Interface mutations in a minibinder against an actinomycete polyketide cyclase

The site addressed here lies on an Actinomycetes protein of the polyketide cyclase / dehydrase and lipid transport family, and it poses a problem of mixed chemistry. Its helices and loops present leucine, isoleucine and valine side chains, interspersed with arginines and small polar residues. A binder has to cover the nonpolar surface while leaving the polar groups access to water or to a partner.

Target sequence: MTAEVRRIAVPSSVRALSTLPRIDYCDAFLFDVGSHRDESAVDLIRDVLEGAPLTVRTQLLSGWSTIGLKVGSGSGHSVLGWDVRRAVPDHVLLGAESRIGMPGELLLKKEVGALLFATFVAQRNLIARAVWTVTEPVHVRVVRDVLAQAGQRLRA

Starting binder, 74 residues: SNAPFLLSPAEQAIHFADIQKAVVKEIEGHGGGFTEDEKQDTLDNIDYYLKQMTPANQEVFLAITKRALEAMLA

Modelled complex:
Amino acid sequence: MTAEVRRIAVPSSVRALSTLPRIDYCDAFLFDVGSHRDESAVDLIRDVLEGAPLTVRTQLLSGWSTIGLKVGSGSGHSVLGWDVRRAVPDHVLLGAESRIGMPGELLLKKEVGALLFATFVAQRNLIARAVWTVTEPVHVRVVRDVLAQAGQRLRA
Amino acid sequence: SNAPFLLSPAEQAIHFADIQKAVVKEIEGHGGGFTEDEKQDTLDNIDYYLKQMTPANQEVFLAITKRALEAMLA
């Protein structure tokens, strides 16, 4: 495909990387970064999230607060406020707890000629389920935009 | 000019309003039989969202949720 950001079915091997006790929503995107990248997965997700312009970083933090995620309280093992739960050379898993019972994880995995970005969400109660129902289209749009910008920076 | 990939302030406000409506609809649609844990979770979530509203928006939100909350707590 020629698109810079492409939504794909979540591979079972990717879903298996989640540490959530349940996964009520998941998605995955491939985004084009040109040739092979030598950076670790954690360095790459840091570029995607913390390497974004200030306006984008501010909107991400605001949006996560709006849906009840607890970001920004982490230690030095965080990426834009998400705690690093696993970091190996080829993938990194970030996690955030929730004030409303909707914890999430973000995954970046290195692929040949591309990067995979996945989201996992648990919905522990009725309100969390309702909030995610109206949030999903916003989430997909924002992720596509963030990944498109990151891909352009990485290919430059 | 910048790409239109960021939510405008109006789009952000619409998303927040949609959250409020979805919360009310979920409580109303539950049909009773809330466990004590479900009641507490619902009250905690509502408190979280009220704290982020202006007083005017709090008044509107409480007005539209009042019947649903009373039914839940009865």

All structures here are computed rather than measured, so every effect on binding is a prediction.

In the starting model, the binder's helix 1 runs along the target helix that carries Leu126, Ile127, Val131 and Val134. Its helix 2 reaches target Thr66, Ile100 and Asn125, and its N-terminal loop lies near target Gln59. Each candidate makes one mutation in the best design so far and is compared with that design.

(1) The predicted effect of F34K on binding is unfavorable. Binder Phe34, in the loop between helices 1 and 2, rests against target Leu126, whereas the lysine variant cannot be placed reliably on the target. A flexible, charged side chain is probably a poor substitute for an aromatic ring as cover for leucine. Phe34 stays.

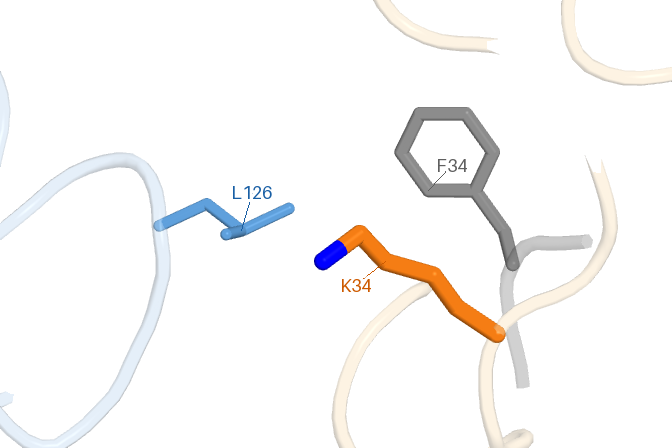
F34K beside target Leu126, with the variant laid onto the earlier pose, the old side chain in gray, the new in orange and the target residue in blue. Each close-up shows one of several predicted models, with close polar atoms joined by dashes; the discussion ignores those that don't recur across predictions.

(2) The Y49R variant is predicted to bind far less strongly than the best design so far. Tyr49, on binder helix 2, contacts target Ile100 and Val131 and forms a hydrogen bond to the backbone of Thr66. With arginine, no dependable binding arrangement emerges. The likely cost is a charge placed among aliphatic side chains, and the mutation is dropped.

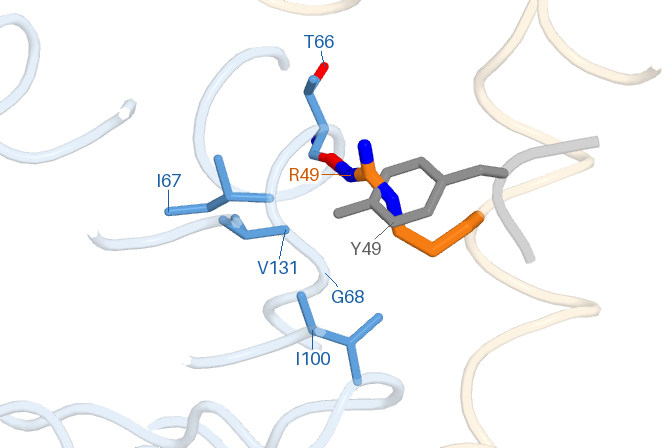
Y49R with target Thr66, Ile67, Gly68, Ile100 and Val131.

(3) With L6F, modelled binding holds steady. Leu6, in the binder's N-terminal loop, touches target Val56 and Gln59. Phenylalanine keeps only Gln59, and binder Ile27 also loses contact with target Ile127. The larger ring appears to offer no net advantage, so leucine remains.

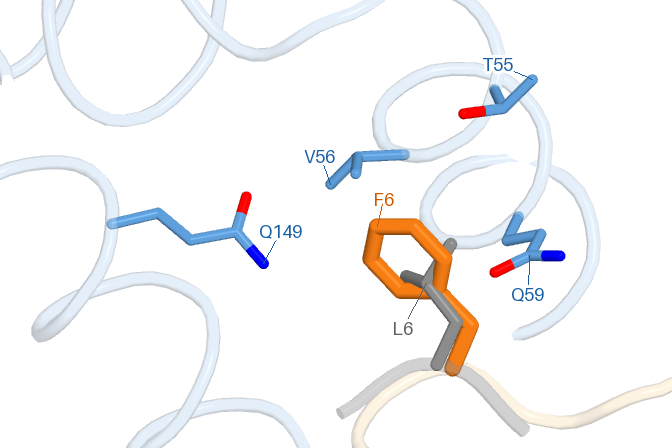
L6F with target Thr55, Val56, Gln59 and Gln149.

(4) Were the binder to take on E11V, the expected result would be little change in binding. Glu11 on helix 1 gives up a salt bridge with target Arg141, and valine meets target Val142 instead. The binder shifts, losing contacts from Leu6 and Leu7 to target Gln59 and Val138 while gaining others at target Arg129 and Asn125. These changes may offset one another. Glu11 is retained.

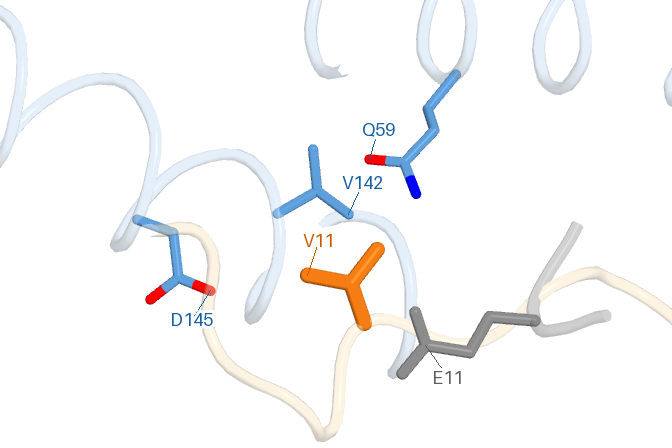
E11V with target Gln59, Val142 and Asp145, the old binder laid onto the new pose.

(5) All told, the H30Y variant is computed to bind far more weakly. His30, at the end of binder helix 1, lies against target Leu126, and the tyrosine variant finds no convincing position on the target. The larger ring may not fit where binder Glu26 and Phe34 also gather around this leucine. The starting design remains the best so far.

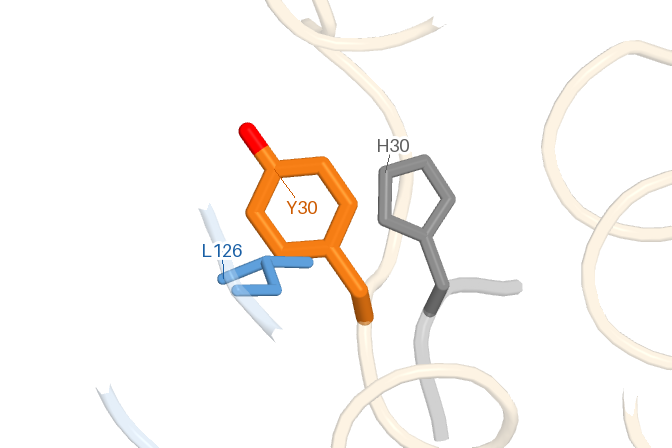
H30Y beside target Leu126.

(6) The computed effect of Q20A on binding is favorable. Neither glutamine nor alanine at this helix 1 position makes a lasting contact with the target, so direct contacts do not explain the gain. Alanine favors helices and may alter how the binder settles. In the shifted pose, binder Glu26, Ile27 and Ile46 gain packing against target Arg129, Leu126 and Ile127, respectively, while Leu6 and Leu7 lose contacts. Q20A is carried forward.

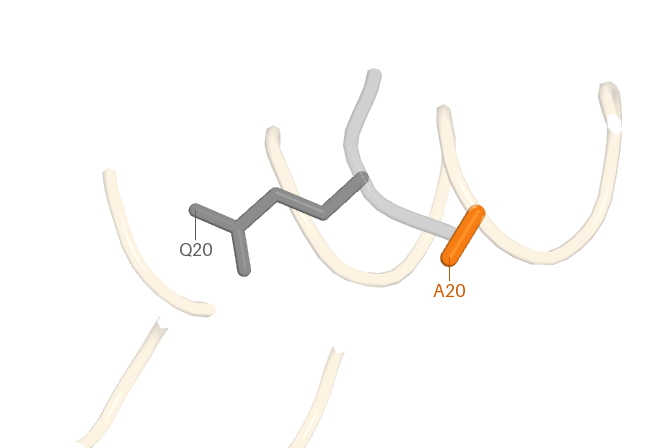
Q20A, with no target residue near enough to be drawn.

(7) The models suggest that the E26Y variant binds far less strongly than the best design so far. Glu26, on binder helix 1, forms a salt bridge with target Arg129 and also lies against Leu126 and Ala130. Tyrosine leaves the binder without a well-defined placement. Loss of the charge pair is a plausible cause, although added bulk could contribute. Glu26 stays.

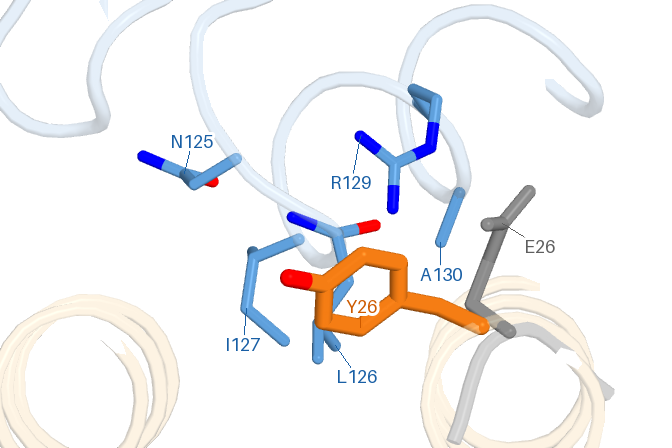
E26Y laid onto the earlier pose, with target Asn125, Leu126, Ile127, Arg129 and Ala130.

(8) With N2Q, predicted binding is essentially unchanged. Asn2, in the binder's N-terminal loop, only grazes target Gln59, and the longer glutamine finds no consistent partner. There seems to be little interaction to lose, and the mutation is not kept.

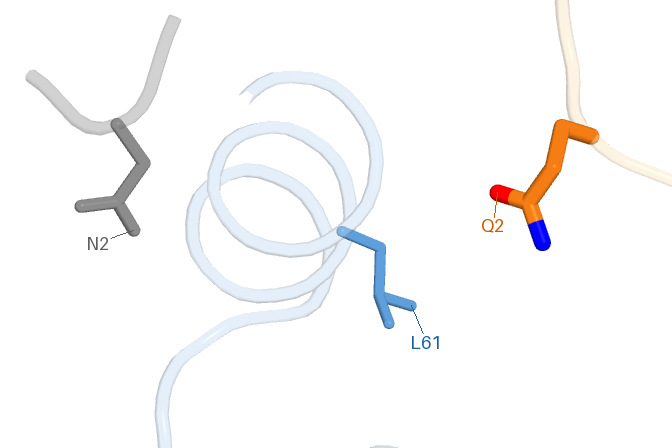
N2Q near target Leu61, the old binder laid onto the new pose.

(9) Were the binder to take on S1R, binding would be expected to stay about the same. Neither serine nor arginine at the binder's first position engages the target steadily, so the added charge probably remains in solvent. Ser1 is retained.

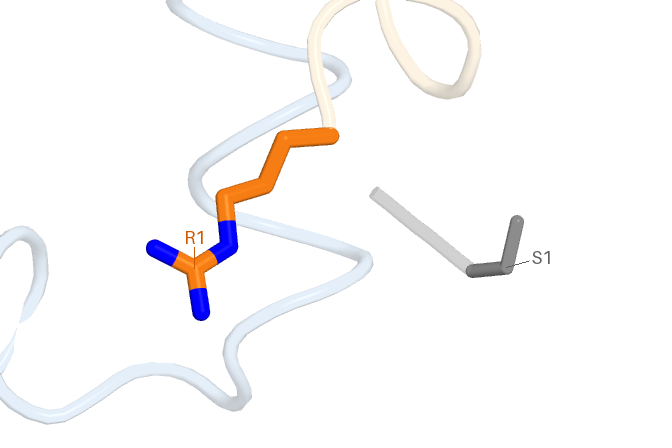
S1R, the old binder laid onto the new pose, with no target residue near enough to be drawn.

(10) Overall, the D41E variant is predicted to bind more strongly. Asp41 on binder helix 2 touches target Asn125 in the starting model but has no stable contact in the best design so far. Glutamate reaches Asn125, and the pose shifts. Because the charge is the same, the benefit plausibly comes from the reach of one more methylene group. D41E is carried forward with Q20A.

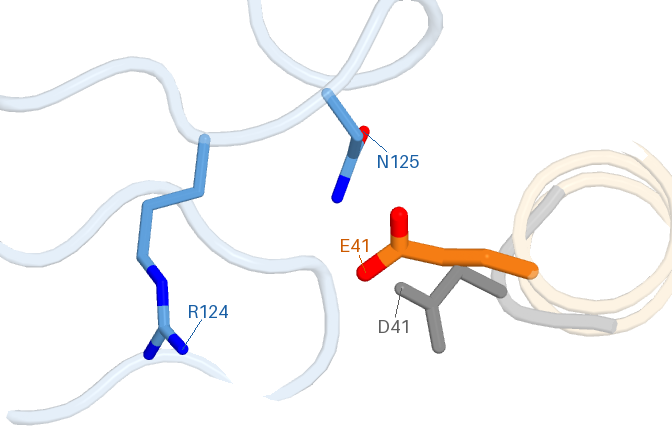
D41E with target Arg124 and Asn125.

(11) The modelled effect of A3V on binding is neutral. Ala3, in the binder's N-terminal loop, has no persistent target contact, and valine merely brushes target Gly63. So slight a touch presumably buries little surface. Alanine stays.

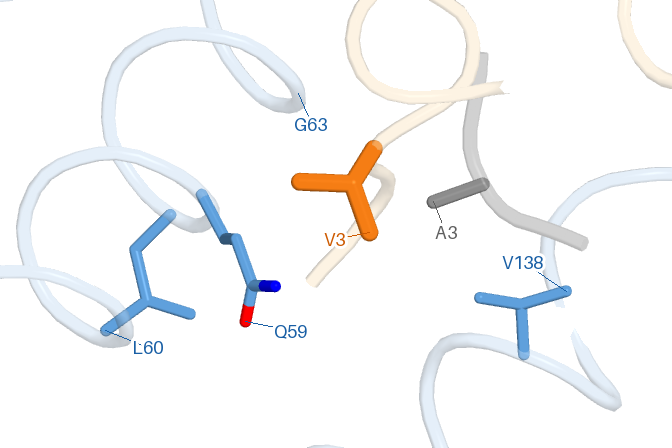
A3V with target Gln59, Leu60, Gly63 and Val138.

(12) The N2V variant is predicted to bind about as strongly as the best design so far. In this background, neither asparagine nor valine at the binder's second position holds a contact with the target. Together with N2Q, this suggests that the position tolerates both polar and nonpolar side chains. The mutation is not adopted.

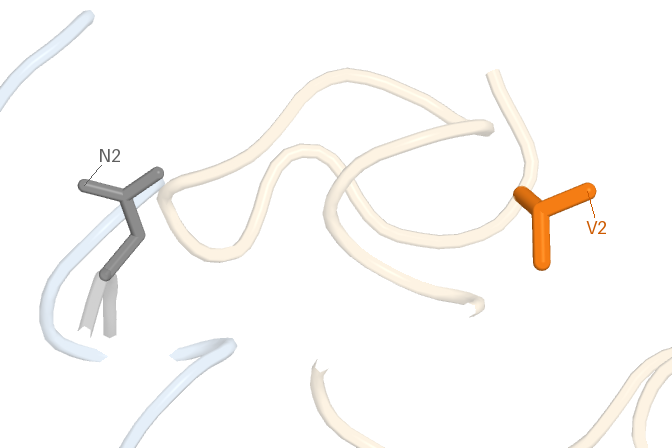
N2V, the old binder laid onto the new pose, with no target residue near enough to be drawn.

(13) With I46F, computed binding deteriorates sharply. Both isoleucine and phenylalanine at this helix 2 position contact target Ile127, but binder Thr42 loses its contact with target Leu126. That loss alone hardly accounts for so large an effect. The rigid ring may crowd the interface or disturb the packing of the binder's own helices. Ile46 stays.

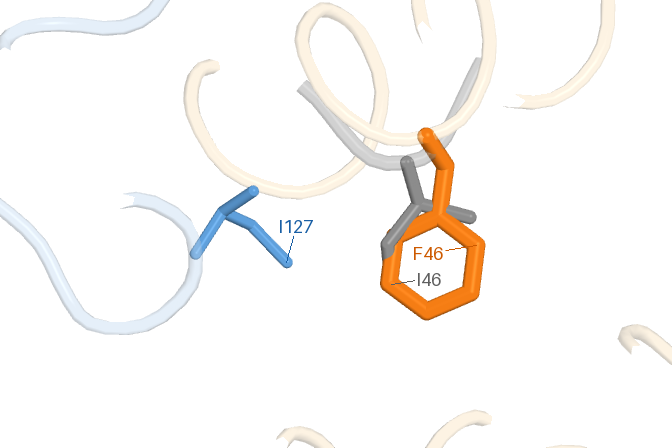
I46F beside target Ile127.

(14) Were the binder to take on N45E, the predicted result would be weaker binding. Asn45 on helix 2 sits against target Ile100 and Ile127 and forms a hydrogen bond with Asn125. Glutamate keeps all of these contacts, so they do not explain the decline. One possibility is that a carboxylate is more costly than a neutral amide to withdraw from water between two isoleucines. Asn45 is retained.

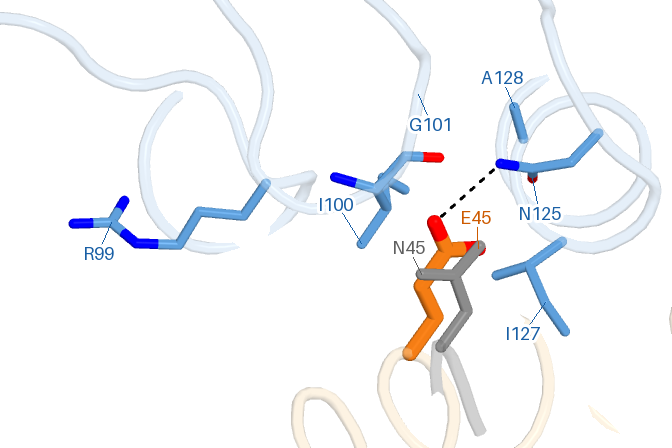
N45E with target Arg99, Ile100, Asn125 and Ile127 among the surrounding residues.

(15) All told, the Y49L variant is predicted to bind far more strongly. Leucine on binder helix 2 keeps the contact with target Val131 but gives up tyrosine's contact with Ile100 and its hydrogen bond to the Thr66 backbone. Elsewhere, binder Ala3 and Pro4 now meet target Gln59 and Ser62, respectively, and binder Phe5 forms a backbone-to-backbone hydrogen bond with Gln59. A compact nonpolar residue may let the binder seat better, a reading that also fits the poor result with long, charged arginine. Y49L is carried forward.

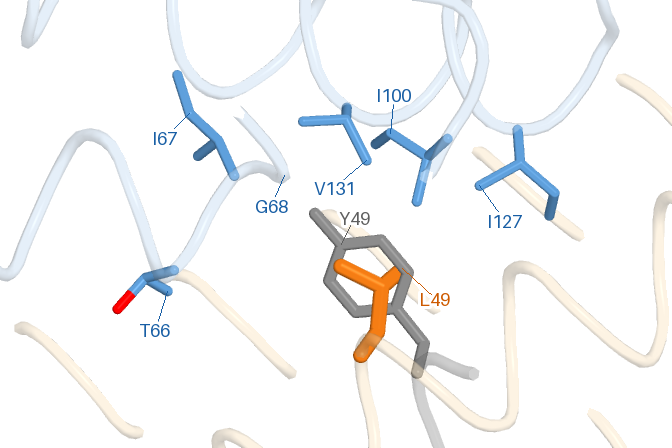
Y49L with target Thr66, Ile67, Gly68, Ile100, Ile127 and Val131.

(16) The predicted effect of F5L on binding is negligible. Phe5, in the binder's N-terminal loop, lies against target Gly63, Trp64, Ile67, Val138 and Val142. Leucine instead contacts Val56, Gln59 and Val142, and its backbone forms hydrogen bonds with target Gln59 and Arg141. Binder Ala3 and Pro4 lose their contacts, while His15 gains packing against target Thr135. The loop seems to exchange one arrangement for a comparable one, and Phe5 stays.

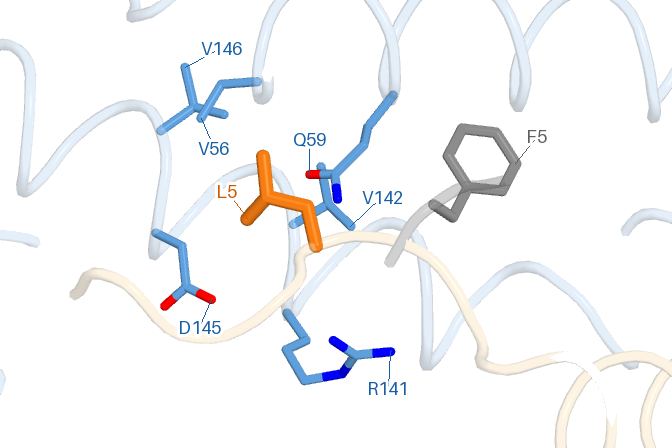
F5L with target Val56, Gln59, Arg141 and Val142 among the residues drawn, the old binder laid onto the new pose.

The best design overall is candidate 15, which combines Q20A, D41E and Y49L. It is predicted to bind far more strongly than the starting design, and its interface is modelled with confidence.

Final sequence: SNAPFLLSPAEQAIHFADIAKAVVKEIEGHGGGFTEDEKQETLDNIDYLLKQMTPANQEVFLAITKRALEAMLA

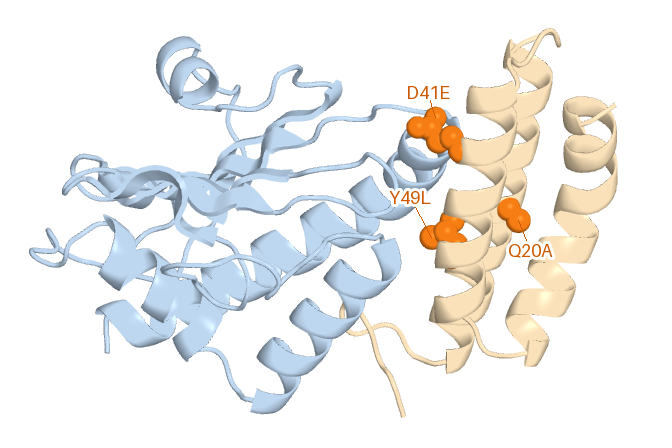
The final complex, with the target in pale blue, the binder in pale orange and the side chains that differ from the start as orange spheres.

For this target, the predictions favor closely fitted cover of Leu126, Ile127, Val131 and Val134. On the binder, that means compact aliphatic residues at 46 and 49, phenylalanine at 34 and histidine at 30. Binder Ile19, Val23 and Ile27 complete this surface, although they are not varied here. Among the polar contacts, the models favor glutamate at binder position 26 to pair with target Arg129, and glutamate at 41 and a neutral amide at 45 beside target Asn125. Alanine is preferred to glutamine at binder position 20, outside the contact surface. The mutations tried in the N-terminal loop and at position 11 make little predicted difference. The changes to avoid are a new charge at binder positions 34, 45 or 49 and a larger aromatic side chain at 26, 30 or 46.